# Side-chain swaps in a minibinder against a Chloroflexota ABM domain protein

A protein surface that mixes greasy side chains with charged ones poses an awkward problem. Covering the nonpolar parts pays, but any polar group that loses its water needs a new partner, and everything has to fit at once. Here that surface belonged to an ABM domain-containing protein from Chloroflexota, and the binder was a small helical protein of 70 residues.

Target sequence: MISLHVYFNPKSGHEKSLENGISEKWITAMAKQKGFLKAVLLKKFEDSSLIKAGGKTPENVFEVISYWNSEEERLAWVAKPIHDQVFNPLIEISEEVSFTLQNVKHVWKF

Starting binder: SVTRAELRALLRRAEAVNERHGGPKSFEIRQAVRAVAEPPDPDSNEEAADKLRRLLDAIEAYEREEREQR

This is the structural model for those sequences.
């Protein structure tokens, strides 16, 4: 099991459009793919509150974490034209988009 | 190890794949090509080339699967 972390900063005036495009277009298409497990859309905590708690302020407004059974199945999704059709518009309304991959070592449920 | 000739062949393959799909390169193709062309250090060239190769293999596997379903 792996996680994909995608970081977004929207262009000025595009925060709501970006959020809607993530949830209604990108995640909706991703959720139909073989090997998709779940996704989480995160928005950064308000900066002053996070600083008061002693936390580190992230550079990005949004983070999407998606969980996949394997990297091979995630790449099969990336290879499909529908991936670009739903993801490229998000890039166009963002100042910057970046990503990282991690191996999921353990999951705890209490 | 990866030679310069192998890297150039890989980059030409990436361009051919992108042209077959008739549009802008996908975000991940663009990032993988950049990593091959602008490696943070010489030792990362092999890893960057492997990532690009795996991505292109996945796209070509999708293309084969689609042909078999026609």
């Amino acid at each position: 099991m792996i996680s994909l972390h995608v970081y977004f900063n929207p262009k000025s005036g595009h925060e709501k459009s970006l959020e809607n495009g993530i949830s209604e277009k990108w995640i909706t298409a991703m959720a139909k793919q073989k090997g998709f497990l779940k996704a989480v859309l995160l928005k950064k905590f308000e900066d002053s509150s996070l600083i008061k708690a002693g936390g580190k302020t992230p550079e990005n407004v949004f983070e999407v974490i998606s969980y996949w059974n394997s990297e091979e199945e995630r790449l099969a999704w990336v290879a499909k034209p529908i991936h670009d059709q739903v993801f490229n518009p998000l890039i166009e309304i963002s100042e910057e988009v970046s990503f990282t991959l991690q191996n999921v070592k353990h999951v705890w449920k209490f | 190890s990866v030679t310069r000739a192998e890297l150039r062949a890989l980059l030409r393959r990436a361009e051919a794949v992108n042209e077959r799909h008739g549009g802008p390169k996908s975000f991940e193709i663009r990032q993988a090509v950049r990593a091959v062309a602008e490696p943070p250090d010489p030792d990362s060239n092999e890893e960057a080339a492997d990532k690009l190769r795996r991505l292109l293999d996945a796209i070509e596997a999708y293309e084969r699967e689609e042909r078999e379903q026609r």

All structures and binding effects below were computed, and none was measured. A script picked the swaps, and each mutant was built on, and compared with, the best design so far: the incumbent. Swaps always name binder residues. The first incumbent was the starting binder, which the model could not place reliably on the target.

## E28->L + R30->Y

E28->L + R30->Y vs. the incumbent, on predicted binding: advantage to the incumbent. Both swaps traded a charge on helix 2 for an uncharged, more hydrophobic side chain. Neither design settled into a trustworthy pose, so there were no contacts to explain the drop.

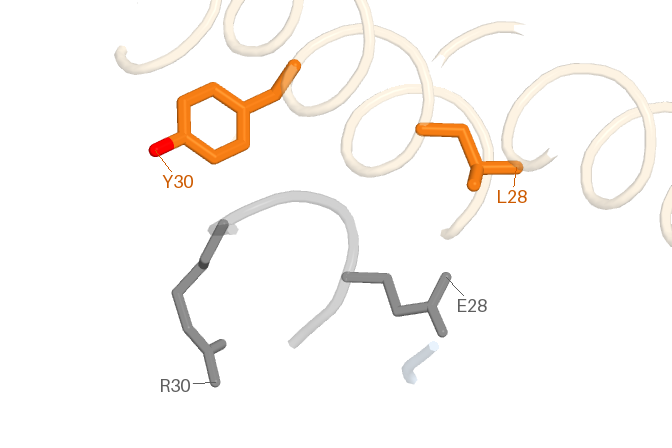
E28->L + R30->Y, with the old binder laid onto the new pose and no target residue near enough to draw; close-ups show old side chains in gray, new ones in orange and target residues in blue. The close-ups each come from a single predicted structure, whose polar contacts are dashed; a bond that most other predictions lack is treated as absent in the text.

## E28->Q + I59->V

In this model, E28->Q + I59->V appeared to leave the binder worse at binding the target. Glutamine kept the shape of the helix 2 glutamate without its charge, while valine shortened a side chain on helix 3. Placement remained uncertain, and neither swap could be singled out.

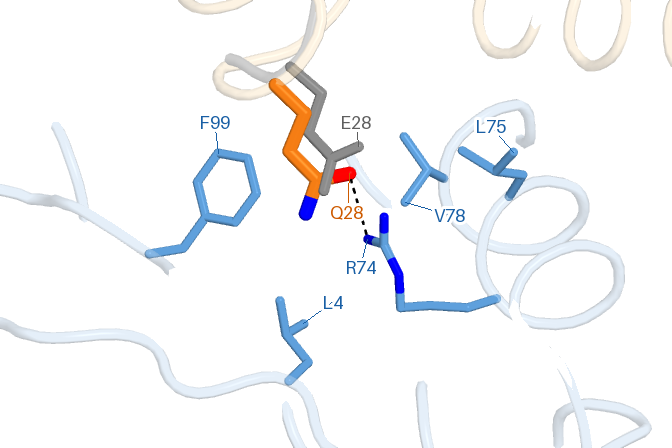
E28->Q, shown with the target's R74, L75, V78 and F99.

## A49->G

A49->G seemed to hurt predicted binding. With no dependable pose on either side, contacts offered no explanation. Glycine generally destabilizes helices, so a floppier helix 3 was one possible cause.

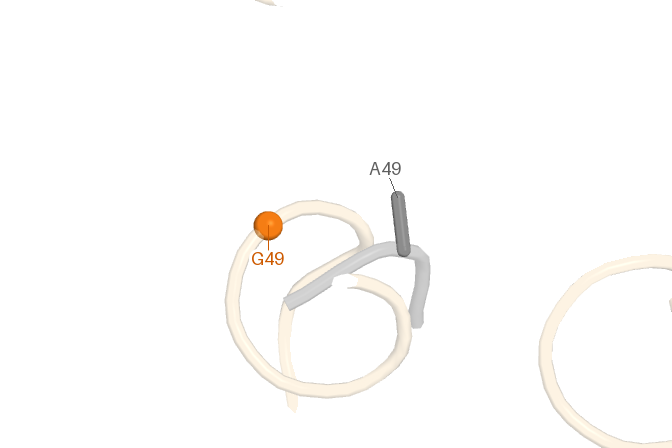
A49->G, with the old binder laid onto the new pose and no target residue near enough to draw.

## I59->T

I59->T against the incumbent came out as roughly a tie in predicted binding. Threonine kept the branching of isoleucine on helix 3 but was smaller and more polar. The binder still had no clear place on the target, and the swap was not kept.

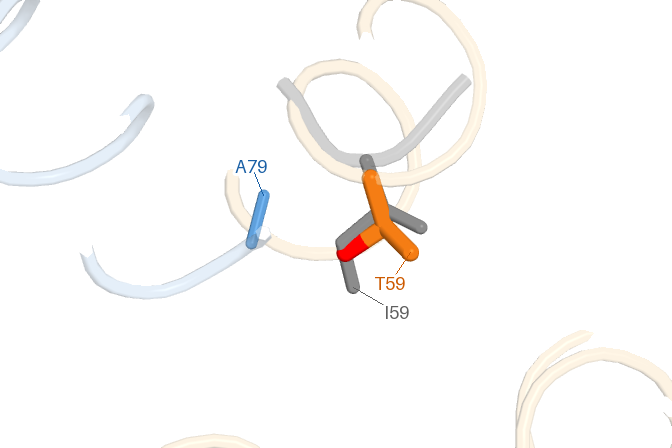
I59->T, shown with the target's A79.

## E28->I + Y62->W

The model suggested that E28->I + Y62->W made the binder worse at binding. This removed the acid from helix 2 and enlarged an aromatic ring on helix 3. Again the pose was unresolved. Every mutant that had replaced E28 had now lost, though always with a second swap present.

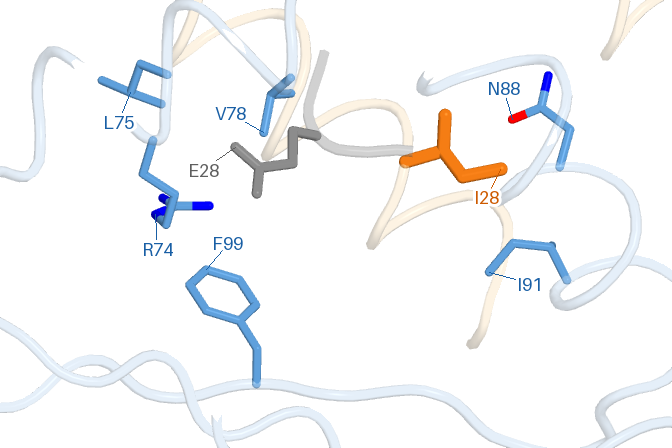
E28->I, shown with the target's R74, L75, V78 and F99.

## Y62->W

Y62->W alone seemed to matter little for predicted binding, and the incumbent stayed. The larger ring on helix 3 brought no reliable pose. Its neutrality did point to E28->I as the likelier liability in the previous pair.

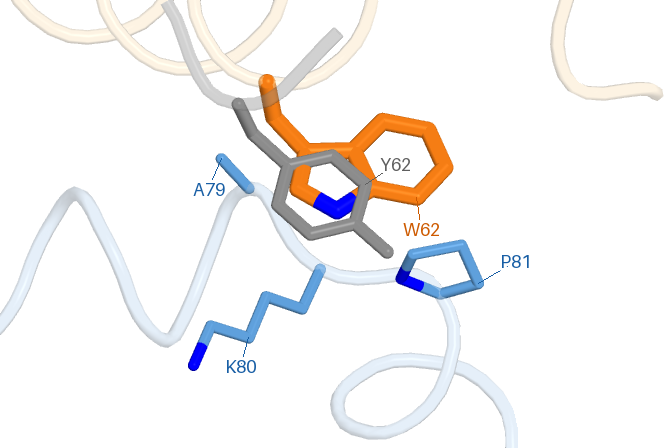
Y62->W, shown with the target's A79, K80 and P81.

## A58->V

Between A58->V and the incumbent, the predicted advantage went to the incumbent. Valine added bulk close to the backbone of helix 3, and it suits helices less well than alanine. Either could have mattered, but neither design docked convincingly enough to show why.

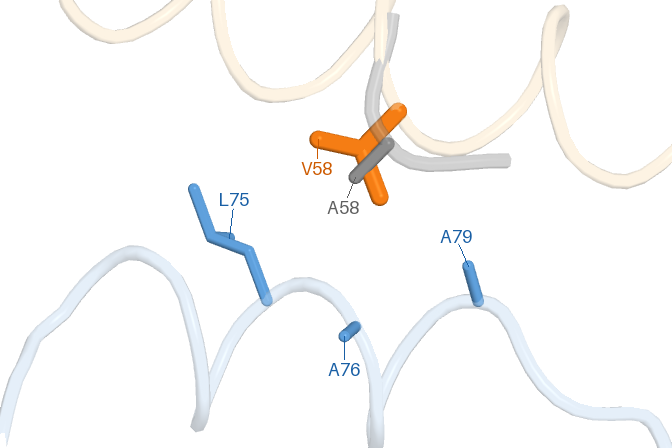
A58->V, shown with the target's L75, A76 and A79.

## H21->R

In this model, H21->R appeared to leave the binder far better at binding the target. With histidine at this helix 1 position, the binder had lacked a definite pose. Now it had one, with R21 hydrogen bonding to the backbone of target A79 and lying against target P81.

Arginine has a long, partly nonpolar stem tipped with hydrogen-bond donors. It plausibly reached a backbone carbonyl that histidine could not, while its stem covered the proline. This mutant became the incumbent.

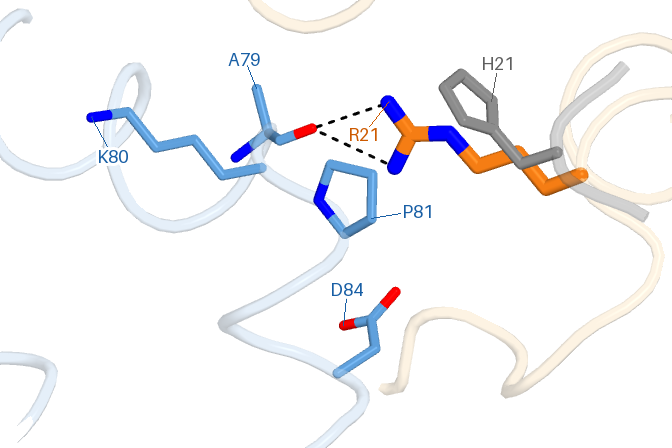
H21->R, shown with the target's A79, K80, P81 and D84.

## A58->K

A58->K seemed to hurt predicted binding badly. In the new incumbent, the methyl group of A58 on helix 3 rested against target L75. With lysine there, the pose was no longer credible. A long, charged side chain was probably a poor fit for such a close, nonpolar contact.

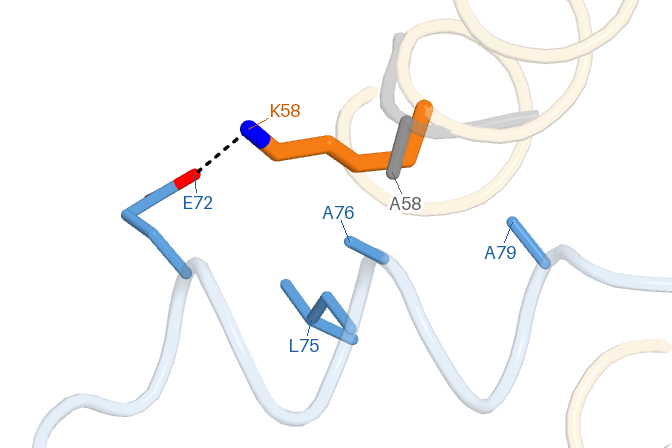
A58->K, shown with the target's E72, L75, A76 and A79.

## R21->Q + K25->L

R21->Q + K25->L vs. the incumbent: a large predicted advantage to the incumbent. R21 had engaged target A79 and P81, and K25, in the loop after helix 1, had hydrogen bonded through its backbone to target N88. Neither replacement kept a persistent contact.

Glutamine can donate hydrogen bonds but may have been too short. Leucine still had a backbone to offer, so the lost N88 bond suggested that the loop had shifted. The blame could not be divided.

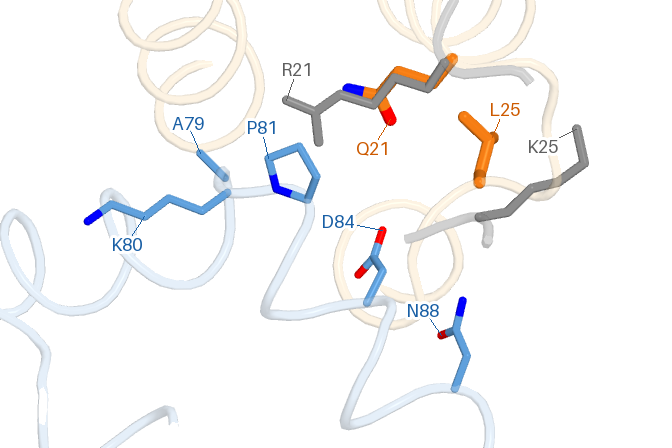
R21->Q + K25->L, shown with the target's A79, P81, D84 and N88.

## R21->F + P24->N

As modelled, R21->F + P24->N left the binder much worse at binding. Phenylalanine, with no side-chain donor, held neither of arginine's contacts. In the loop, P24 had leaned on target N88, whereas N24 made a backbone hydrogen bond to it.

The binder's K25 gave up its own N88 bond, moved against target A79, hydrogen bonded to that backbone and formed a salt bridge with target D84. The loop had apparently rearranged, and these attractive-looking new contacts did not make up for the changes.

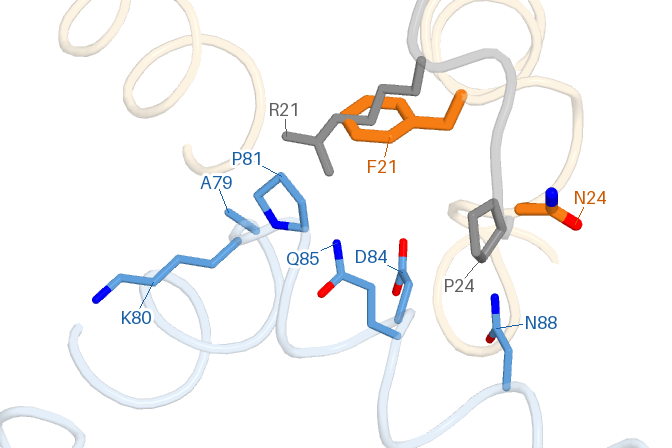
R21->F + P24->N, shown with the target's A79, P81, D84 and N88.

## F27->A + Q31->G

F27->A + Q31->G seemed very damaging to predicted binding. On helix 2, F27 had nestled among the target's F87, I91, V97 and F99, and Q31 had also touched F99. The mutant had no reliable pose.

Removing a ring from that hydrophobic cluster was the obvious suspect. However, glycine also removed a contact and may have weakened the helix, so F27's share was not isolated.

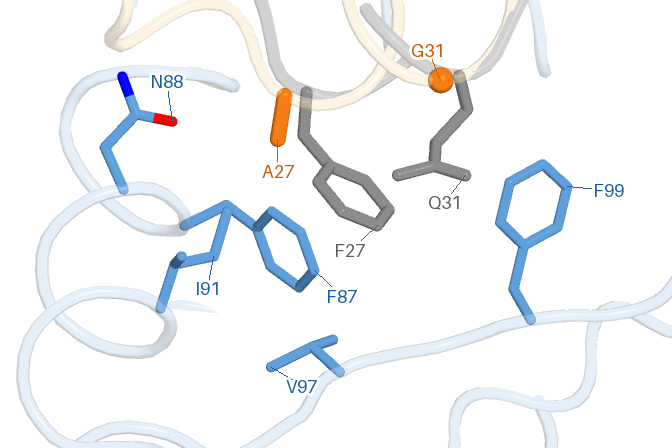
F27->A + Q31->G, shown with the target's F87, I91, V97 and F99.

## R21->L + L55->V

Comparing R21->L + L55->V with the incumbent, the prediction heavily favored the incumbent. Leucine could not supply R21's hydrogen bond to target A79, and valine shortened a helix 3 residue that had only grazed target L75 and V78. The model could no longer place the binder. This fitted a need for a long donor at position 21, although L55->V may have contributed.

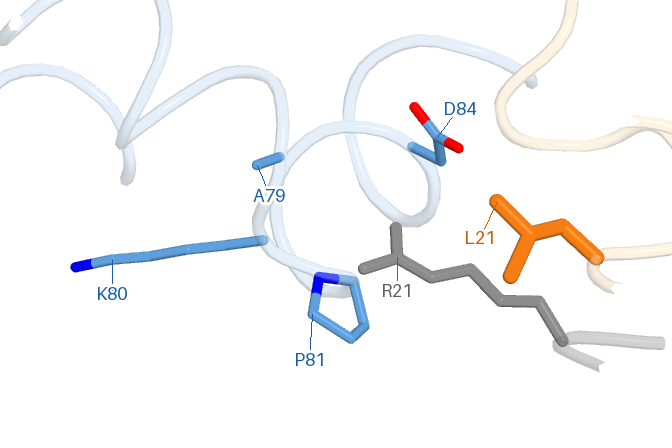
R21->L, shown with the target's A79, K80, P81 and D84.

## P24->A + A58->G

In this model, P24->A + A58->G appeared to make binding far worse. P24 had contacted target N88 and A58 had contacted target L75; without them, the pose became uncertain. Both swaps removed nonpolar surface and freed up the backbone, one in the loop and one in helix 3, so either could have been responsible.

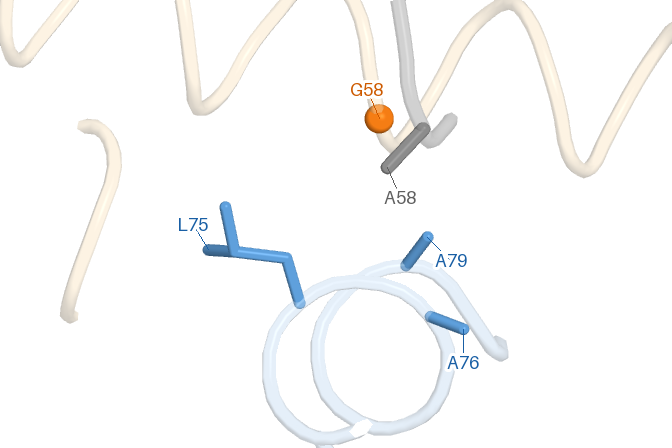
A58->G, shown with the target's L75, A76 and A79.

## A58->M

A58->M seemed to carry a steep cost in predicted binding. Alanine's contact with target L75 gave way to an undefined pose. Methionine is uncharged and comfortable in helices, so charge and helix preference could not explain every loss here. Valine, lysine and methionine all being larger than alanine, lack of room was the simplest inference.

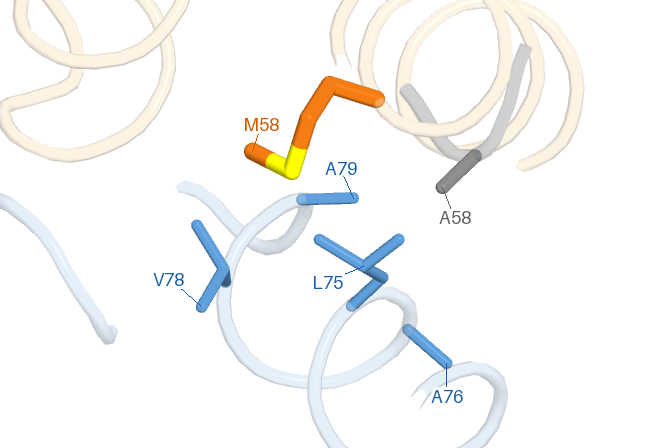
A58->M, with the mutant laid onto the earlier design's pose, shown with the target's L75, A76, V78 and A79.

## K25->L + R54->I

K25->L + R54->I vs. the incumbent, on predicted binding: advantage to the incumbent. The loop's backbone hydrogen bond to target N88 faded to a glancing contact. On helix 3, R54 had brushed target E71, E72 and L75, while I54 brushed only L75. Elsewhere, the binder's E28 gained a contact with target F99 and Q31 lost one.

Both swaps removed positive charge, and R54 had been near acidic residues, so weaker electrostatic attraction may have added to the lost bond.

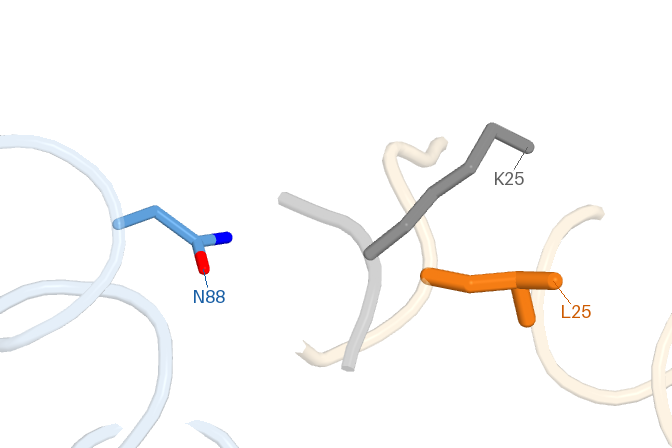
K25->L, shown with the target's N88.

## I59->T + Q69->R

The model suggested that I59->T + Q69->R made the binder better at binding, and this mutant became the incumbent. Both swaps lay on helix 3. I59 had sat against target A79, which T59 only skimmed, and position 69 had no lasting target contact before or after.

The new contacts came elsewhere: binder K25 with target D84, binder E28 with target F99, and binder R54 with target L75. Perhaps a smaller residue 59 let the binder settle differently, or the added positive charge helped. I59->T had been neutral alone, but that was before H21->R, so neither swap could claim the credit.

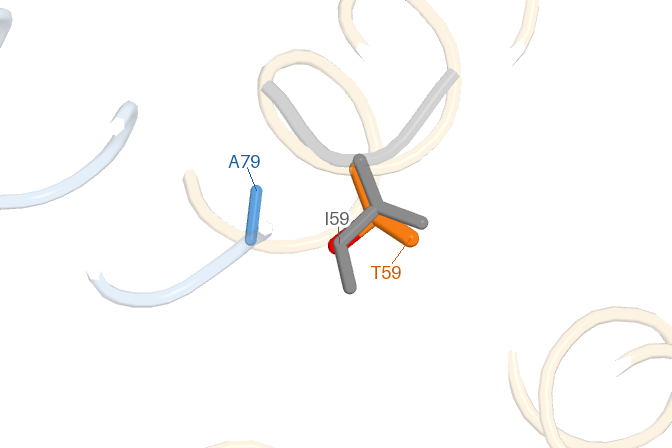
I59->T, shown with the target's A79.

## E28->I

E28->I seemed to hurt predicted binding severely. From helix 2, E28 had formed a salt bridge with target R74 while lying against target V78 and F99. Isoleucine kept none of this, despite being more hydrophobic. The likely reason was that glutamate could both cover nonpolar surface with its stem and pair with the arginine, consistent with the earlier losses involving L, Q and I here.

The binder's R21 gained a salt bridge to target D84 and L55 gained contact with target V78, but K25 lost D84 and R54 lost L75. The incumbent stayed.

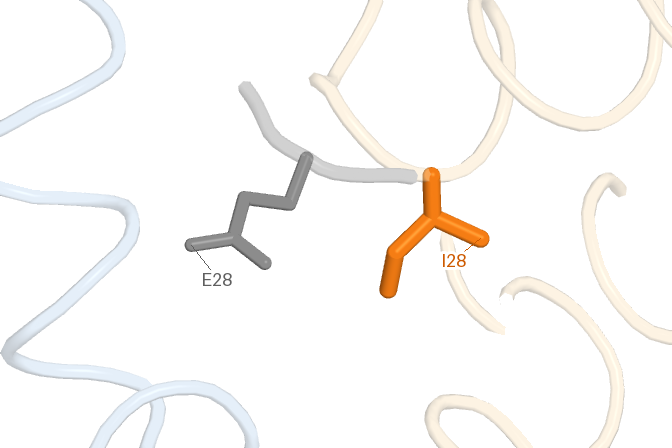
E28->I, with the old binder laid onto the new pose and no target residue near enough to draw.

## What this target wants from a binder

The best design overall carried H21->R + I59->T + Q69->R. It had a confidently modelled interface and was predicted to bind far better than the start.

Final binder: SVTRAELRALLRRAEAVNERRGGPKSFEIRQAVRAVAEPPDPDSNEEAADKLRRLLDATEAYEREERERR

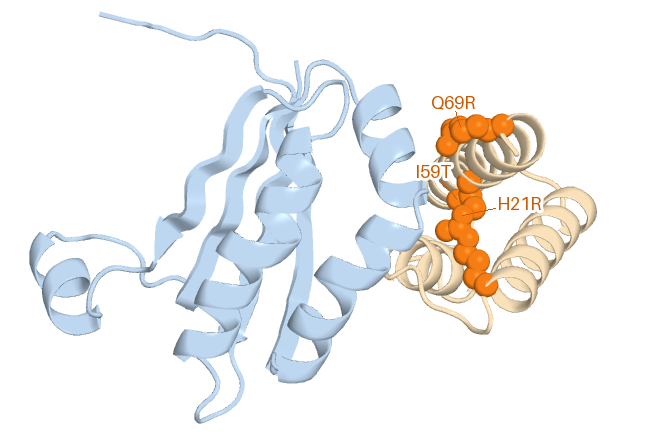
The whole final complex, with the target in pale blue, the binder in pale orange and the side chains that differ from the start as orange spheres.

The predictions favored a long hydrogen-bond donor, arginine, at binder position 21, reaching the target's A79 backbone beside P81. They favored glutamate at 28, paired with target R74, and alanine at 58, close against target L75. Single swaps supported each of these.

With less direct evidence, they favored an aromatic ring at 27 for the target's F87, I91, V97 and F99 cluster, and keeping the P24 and K25 loop by target N88 and D84. On helix 3, R54 and L55 also covered target L75, while Y62 lay against target K80 and P81. T59 and R69 helped as a pair.

The things to avoid, on these predictions, were extra bulk at 58, losing the arginine at 21 or the acid at 28, and probably glycine in the helices. Trading charged interface residues for greasy ones never paid, even when a new salt bridge appeared elsewhere.